# Shaping a minibinder for a putative restriction endonuclease domain

The target is a putative restriction endonuclease domain-containing protein from Rhodospirillales.

Target sequence: MRTARRRHLLDIDTFIAWEDQQPEKHQLVGGEVYAMVGGALAHAAIALNMAVALRNRLRRPCQVFVSDVKVRVDAASSVYYPDVVVSCAGQDMRGTVLRDPVLVVEVLSPGTAAFDRMKKRADYATLPSVRYVLLVETEERLVELDRREGGDWLRETVTGEGRLDFPELGVSLDLDEIYGG

Starting binder: GDDDDEDIEEFKEIMKEILEEMEKLIKLFKESGNYNSAVALKLFKIDVKLYKDELVKEDDPDDEEKKEFIEFVRDYVEEFKEAYKKFEEKKKQ

Modelled complex:
Amino acid sequence: MRTARRRHLLDIDTFIAWEDQQPEKHQLVGGEVYAMVGGALAHAAIALNMAVALRNRLRRPCQVFVSDVKVRVDAASSVYYPDVVVSCAGQDMRGTVLRDPVLVVEVLSPGTAAFDRMKKRADYATLPSVRYVLLVETEERLVELDRREGGDWLRETVTGEGRLDFPELGVSLDLDEIYGG
Amino acid sequence: GDDDDEDIEEFKEIMKEILEEMEKLIKLFKESGNYNSAVALKLFKIDVKLYKDELVKEDDPDDEEKKEFIEFVRDYVEEFKEAYKKFEEKKKQ
Repeated sequence: MRTARRRHLLDIDTFIAWEDQQPEKHQLVGGEVYAMVGGALAHAAIALNMAVALRNRLRRPCQVFVSDVKVRVDAASSVYYPDVVVSCAGQDMRGTVLRDPVLVVEVLSPGTAAFDRMKKRADYATLPSVRYVLLVETEERLVELDRREGGDWLRETVTGEGRLDFPELGVSLDLDEIYGG
Repeated sequence: GDDDDEDIEEFKEIMKEILEEMEKLIKLFKESGNYNSAVALKLFKIDVKLYKDELVKEDDPDDEEKKEFIEFVRDYVEEFKEAYKKFEEKKKQ
């Protein structure tokens, strides 16, 4: 049983120091280290479309970052690399960890386990700066946007054709822009 | 058949108990001042309810998938319990 057996869990600071020196990318999930693998062309294209659309519309001080920037989640002993992430805070541009993400986007590969996305979504939601968590499907035109409203989260599912609004960022995106159609 | 119906009812009862446990934990986080964890667990609970409902609706539900889901949810609830313990320990410091 998991709780009766203490796993050797790695703290976030030790993980980051170690990972920054590795030739391959790793993430930390619940204190456990996982090597990461590359994705399909569709995944990369959707992430790029998102990033370009956001880059063209965001106003200072908000910036968009793509893959390879770390987001630490202290409450969950996790470190992730969101496919696209927006922050409006000052950053140490020589560092590898993004401060105060506002919008976190995960582009889902085919076969991504539902449990993995449920965990990531909840983990990101523990961060006080996060206002939006967006999950983008690759095999159909389907996105799920969770937005923070007061003391709760609201979910909007947009399919086919439709529009996403990010009022705290002053940005709106059409699904056509995300999927390249 | 009848075995499938009993398995689904057992699954529903287990999930009901887990959801009630999550409610209690949300309250604990709020009382301790850890509002971000409380709200995050609320979001997770939304996902758990939705996925449970999908598993219940399936015409030929996979018993292994239900077992894996129960284990996953229990494991994640334990992560929140650990987070609660750590938060309470820091308040003592």

All structures and changes in binding here come from computation, not experiment.

## 1. Positions 43 and 68

Problem: The starting binder is our template. Its Leu43 (helix 2) meets the target's Arg121, Asp146 and Trp153, and its Glu68 (helix 3) meets Phe115. What do phenylalanine in place of Leu43 and lysine in place of Glu68 do?

Solution: The pair is predicted to be tolerated, without gain, so the template stays. Phe43 trades Arg121 for Arg155, while Lys68 only grazes Phe115.

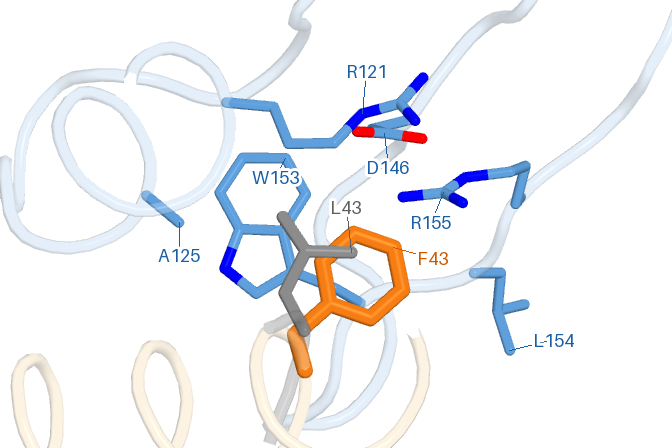
Phenylalanine (orange, new) in place of Leu43 (gray, old), with target residues in blue, including Arg121, Trp153 and Arg155. Each close-up shows one of several predicted models, with close polar atoms joined by dashes; the text counts only contacts that most of the models share.

## 2. Positions 40 and 68

Problem: The binder's Ala40 (helix 2) rests against the target's Ala125 and Thr126, and Glu68 against Phe115. What about leucine in place of Ala40 and phenylalanine in place of Glu68?

Solution: The modelled interface deteriorates sharply, and no reliable binding arrangement emerges. Crowding is plausible, but either swap could be responsible.

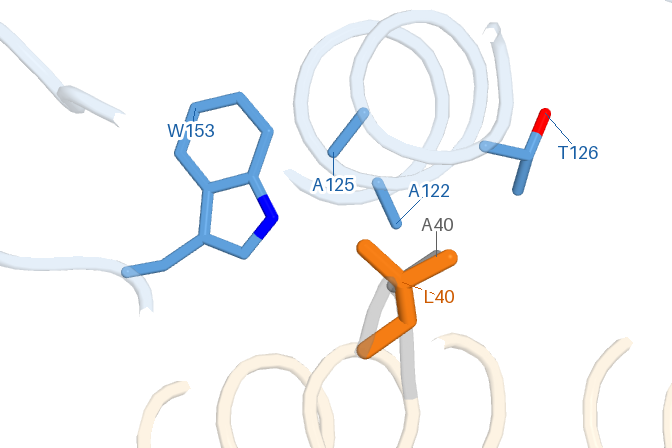
Leucine in place of Ala40, near target Ala125 and Thr126.

## 3. Position 79

Problem: The binder's Glu79 (helix 3) forms a salt bridge with the target's Lys119 but lies near negatively charged Asp123. Does glutamine in place of Glu79 help?

Solution: Predicted binding hardly changes, and the template stands. Gln79 hydrogen-bonds to Lys119, so losing an attraction may offset losing a repulsion.

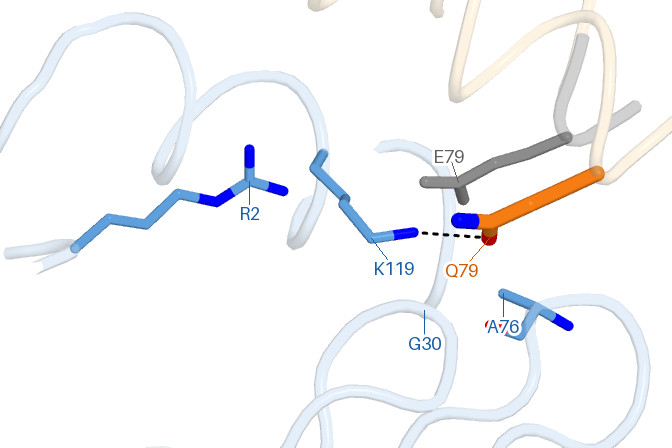
Glutamine in place of Glu79, near target Lys119.

## 4. Position 40

Problem: How does phenylalanine in place of the binder's Ala40 fare against the target's Ala125 and Thr126?

Solution: This is expected to be a much weaker binder, with no dependable docked structure. A ring probably cannot fit where a methyl group meets the target's helix.

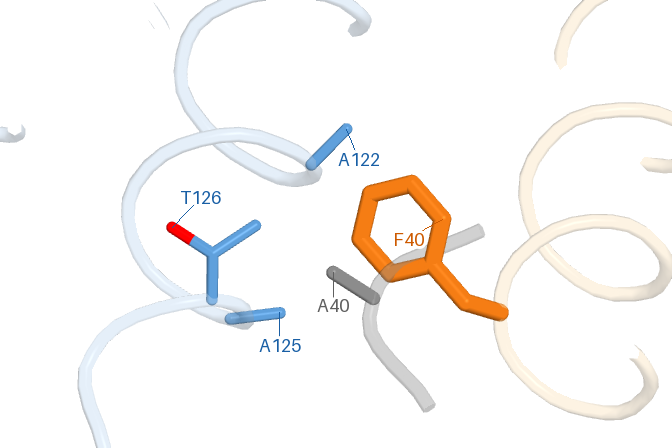
Phenylalanine in place of Ala40, near target Ala122, Ala125 and Thr126.

## 5. Positions 36 and 44

Problem: On binder helix 2, Asn36 touches the target's Pro128 and hydrogen-bonds to Arg148, while Phe44 covers Met118 and Ala122. What follows from serine in place of Asn36 and methionine in place of Phe44?

Solution: The pair is predicted to be severely damaging. Ser36 shifts to Thr126, Met44 keeps both partners, and the binder's Tyr76 loses its hold on the target's Asp123. Flexible methionine may fill the space less well than a ring, though neither swap is tested alone.

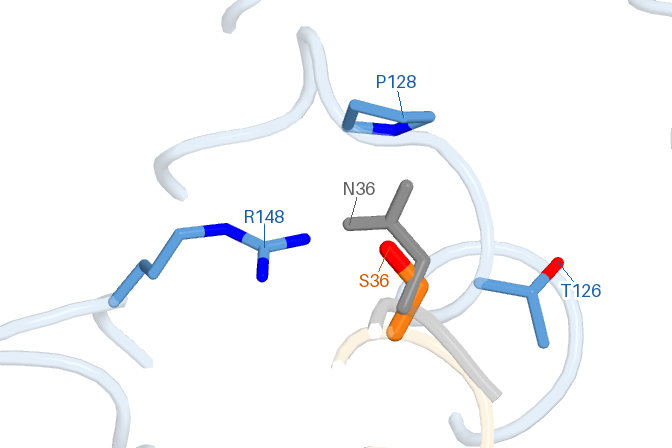
Serine in place of Asn36, near target Thr126, Pro128 and Arg148.

## 6. Position 82

Problem: The binder's Glu82 (helix 3) has no lasting target contact. Does aspartate in place of Glu82 matter?

Solution: The modelled interface holds level, and the swap is not kept. Asp82 retains the charge and likewise finds no steady partner.

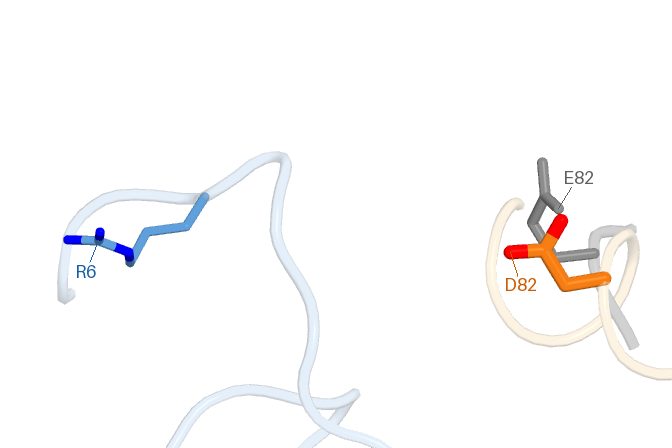
Aspartate in place of Glu82, with target Arg6.

## 7. Position 40

Problem: What does serine in place of the binder's Ala40 do beside the target's Ala125 and Thr126?

Solution: A weaker binder is expected. Ser40 keeps both contacts and hydrogen-bonds to the backbone of the target's Ala122. That bond may not repay the cost of burying a hydroxyl in a tight space.

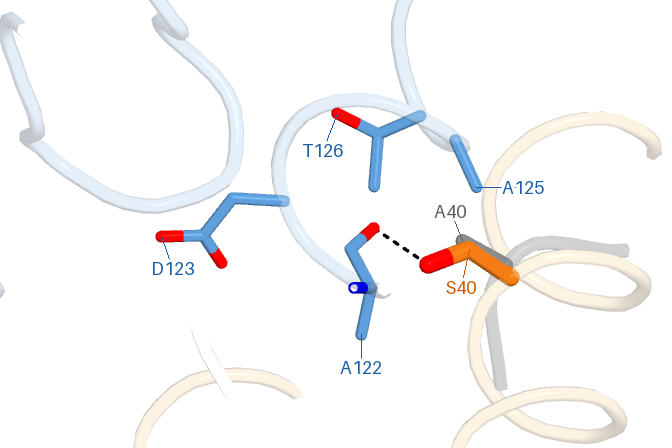
Serine in place of Ala40, near target Ala122, Ala125 and Thr126.

## 8. Position 40

Problem: And valine in place of the binder's Ala40, facing the same Ala125 and Thr126?

Solution: The modelled interface deteriorates. Val40 additionally reaches the target's Ala122, and the binder's Asn36 gains a hydrogen bond to the Thr126 backbone. But Asn36, Leu43 and Tyr76 lose packing against the target's Pro128, Arg121 and Asp123, respectively. The branched side chain seems to nudge the binder out of position.

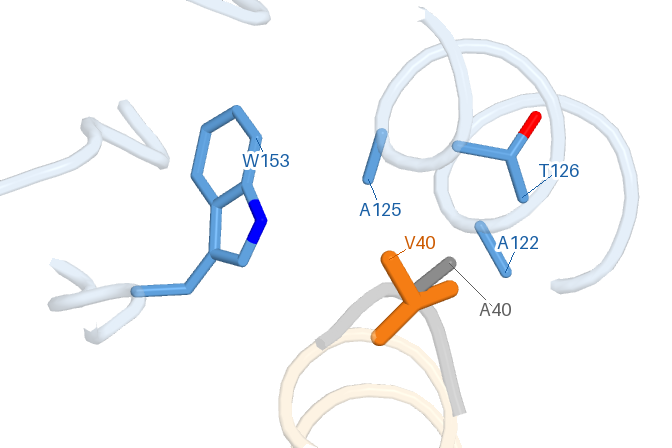
Valine in place of Ala40, near target Ala122, Ala125 and Thr126.

## 9. Position 40

Problem: How does arginine in place of the binder's Ala40 suit the target's Ala125 and Thr126?

Solution: It is predicted to be highly damaging. Arg40 forms a salt bridge with the target's Asp123 and a hydrogen bond to the Ala75 backbone, but approaches positive Lys119. The binder's Asn36 loses Pro128 and Arg148, and its Val39 loses Trp153. Accommodating arginine apparently costs more than its bonds return.

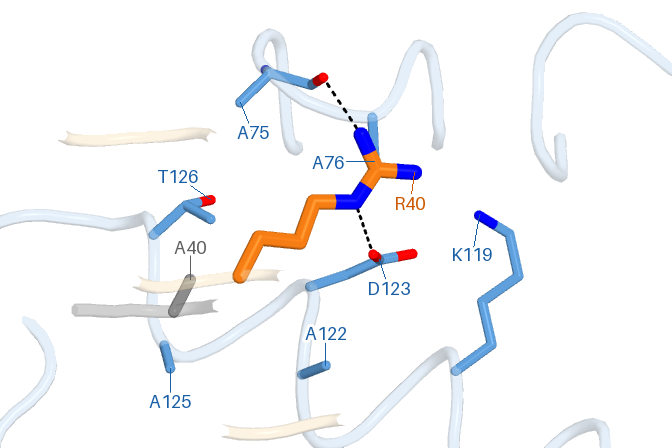
Arginine in place of Ala40, near target Ala75, Lys119 and Asp123.

## 10. Positions 39 and 44

Problem: On binder helix 2, Val39 touches the target's Gly151 and Trp153, and Phe44 touches Met118 and Ala122. What about isoleucine in place of Val39 and leucine in place of Phe44?

Solution: Expect a weaker binder. Ile39 keeps its partners, but Leu44 misses Met118, and the binder's Tyr76 trades packing against Asp123 for a hydrogen bond to the Lys119 backbone. Poorer coverage of Met118 is one possible cause; extra bulk at 39 is another.

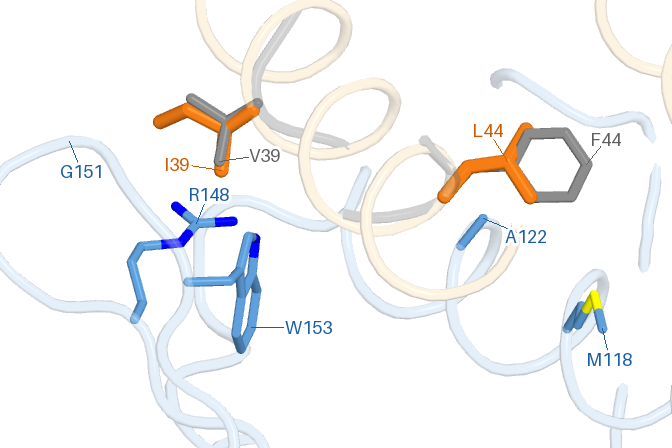
Isoleucine in place of Val39 and leucine in place of Phe44, near target Met118, Ala122, Gly151 and Trp153.

## 11. Position 50

Problem: The binder's Leu50 (helix 2) just brushes the target's Arg155. What does tyrosine in place of Leu50 bring?

Solution: The swap is predicted to be damaging. Tyr50 makes no lasting target contact, and so small a change in contacts does not explain the decline.

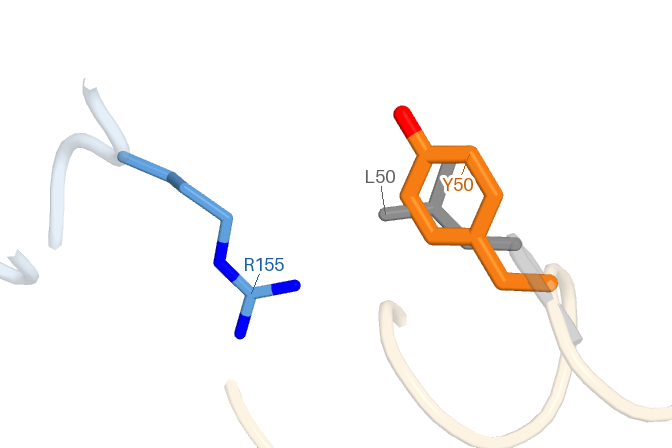
Tyrosine in place of Leu50, with target Arg155.

## 12. Positions 36 and 65

Problem: The binder's Asn36 engages the target's Pro128 and Arg148, while Glu65 (helix 3) skims Phe115. What happens with isoleucine in place of Asn36 and lysine in place of Glu65?

Solution: The modelled interface improves, and this becomes the template. Ile36 gives up the hydrogen bond and lies against the target's Thr126, while Lys65 has no steady partner. Nonpolar packing at 36 may be the benefit, but the charge reversal could also contribute.

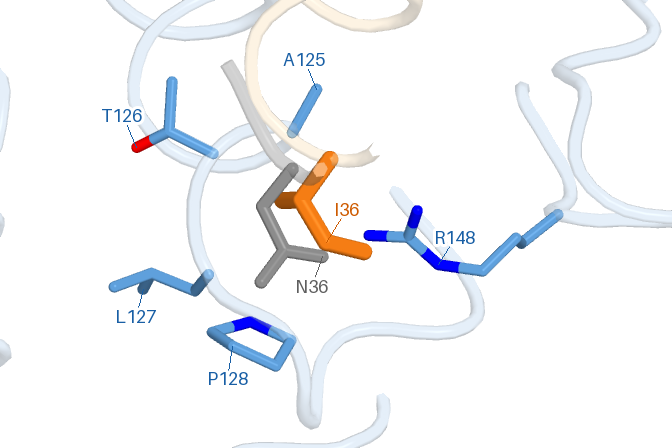
Isoleucine in place of Asn36, near target Thr126, Pro128 and Arg148.

## 13. Position 76

Problem: The binder's Tyr76 (helix 3) contacts the target's Lys119, Ala122 and Asp123, hydrogen-bonding to the side chain and backbone of Asp123. How does methionine in place of Tyr76 fare?

Solution: It is predicted to be advantageous and joins the template. Met76 touches only Lys119, so the contacts offer no obvious explanation. Perhaps a slimmer, flexible side chain lets the helices settle together.

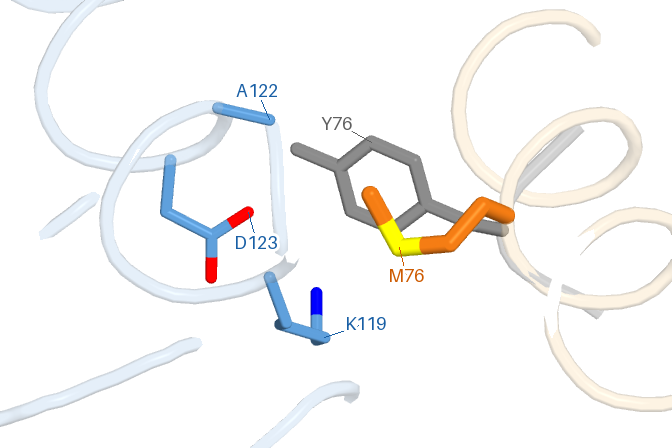
Methionine in place of Tyr76, near target Lys119, Ala122 and Asp123.

## 14. Positions 39 and 79

Problem: The binder's Val39 leans on the target's Trp153, and Glu79 pairs with Lys119 near Asp123. What about glycine in place of Val39 and glutamine in place of Glu79?

Solution: This is expected to be a stronger binder and becomes the template. Gly39 only skims Gly151 and Trp153, while the binder's Leu43 gains contact with Asp146. Gln79 touches the target's Ala76 and hydrogen-bonds to Lys119 and Asp123. Glutamine alone made little difference in round 3, so room freed at 39 may matter, although the template has since changed.

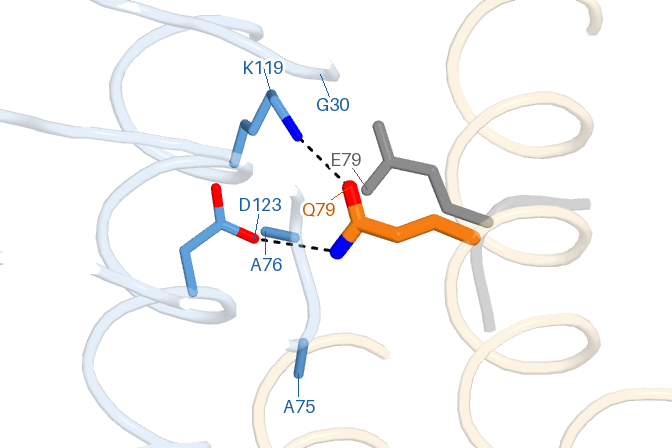
Glutamine in place of Glu79, near target Ala76, Lys119 and Asp123.

## 15. Positions 36 and 40

Problem: The binder's Ile36 now meets the target's Thr126 and Pro128, and Ala40 meets Ala125 and Thr126. What do valine in place of Ile36 and proline in place of Ala40 do?

Solution: The modelled interface deteriorates. Pro40 keeps its partners, but Val36 scarcely reaches Thr126, and the binder's Leu43 loses Arg121. Proline lacks a backbone amide hydrogen and may distort the helix.

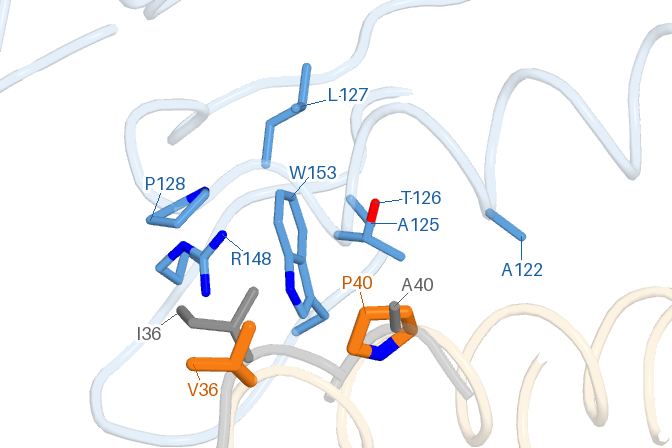
Proline in place of Ala40 and valine in place of Ile36, near target Ala125, Thr126 and Pro128.

## 16. Positions 36 and 75

Problem: The binder's Ile36 contacts the target's Thr126 and Pro128, while Asp75 (helix 3) grazes Arg7. What about valine in place of Ile36 and glutamate in place of Asp75?

Solution: Both together are predicted to be tolerated, leaving the template unchanged. Val36 keeps both partners, and Glu75 brushes the target's Arg2. This points to proline as the likelier problem in round 15.

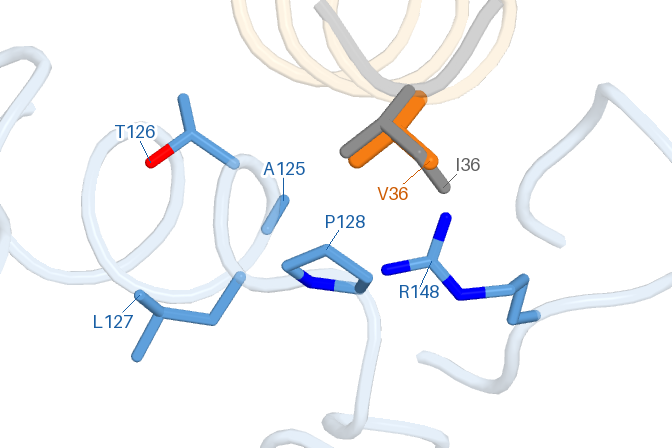
Valine in place of Ile36, near target Thr126 and Pro128.

## 17. Positions 79 and 83

Problem: On binder helix 3, Gln79 touches the target's Ala76 and bonds to Lys119 and Asp123, while Ala83 skims Ala75. What follows from glutamate in place of Gln79 and glycine in place of Ala83?

Solution: About equal binding is expected, so the template stays. Glu79 regains the Lys119 salt bridge and the repulsion from Asp123, which again may cancel. Gly83 has no steady contact.

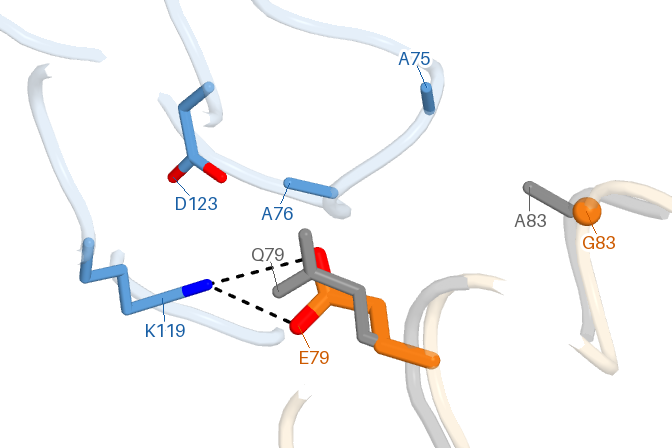
Glutamate in place of Gln79 and glycine in place of Ala83, near target Ala75, Lys119 and Asp123.

## 18. Position 51

Problem: The binder's Tyr51 (helix 2) lies across the target's Ala114, Phe115 and Met118. What does lysine in place of Tyr51 do?

Solution: The swap is predicted to be tolerated but is not adopted. Lys51 retains only Met118, suggesting that the ring is dispensable here.

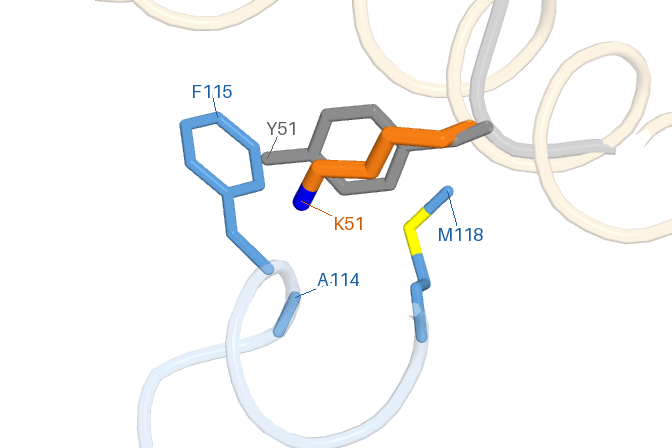
Lysine in place of Tyr51, near target Ala114, Phe115 and Met118.

## What the predictions favor

The best design is the template from round 14, carrying Ile36, Gly39, Lys65, Met76 and Gln79. It is expected to be a much stronger binder than the starting design.

Final binder: GDDDDEDIEEFKEIMKEILEEMEKLIKLFKESGNYISAGALKLFKIDVKLYKDELVKEDDPDDEKKKEFIEFVRDMVEQFKEAYKKFEEKKKQ

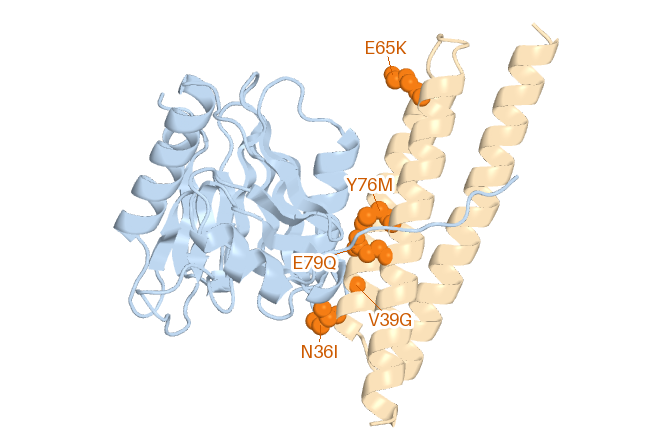
The final complex, with the target pale blue, the binder pale orange and changed side chains as orange spheres.

The predictions favor a nonpolar face against the target's helix from Ala114 to Thr126. The binder's Phe44, Phe69 and Phe72 surround Met118, the latter two also meet Phe115, and Phe80 meets Thr126. Alongside, the binder's Asp47 forms salt bridges with Arg121 and Arg155, and Lys42 with Asp152. Of these binder residues only Phe44 is varied, and both pairs of swaps that remove its ring fare worse.

Binder position 40 is best left as alanine, avoiding bulk, polar groups and proline. Position 36 suits a branched nonpolar side chain near Thr126 and Pro128, and 43 a large nonpolar one against Trp153. Methionine is favored over tyrosine at 76, and glycine appears to suit 39. Position 79 accepts glutamine or glutamate, and 51 tyrosine or lysine, while tyrosine is best avoided at 50. Throughout, a close fit seems to count for more than additional hydrogen bonds.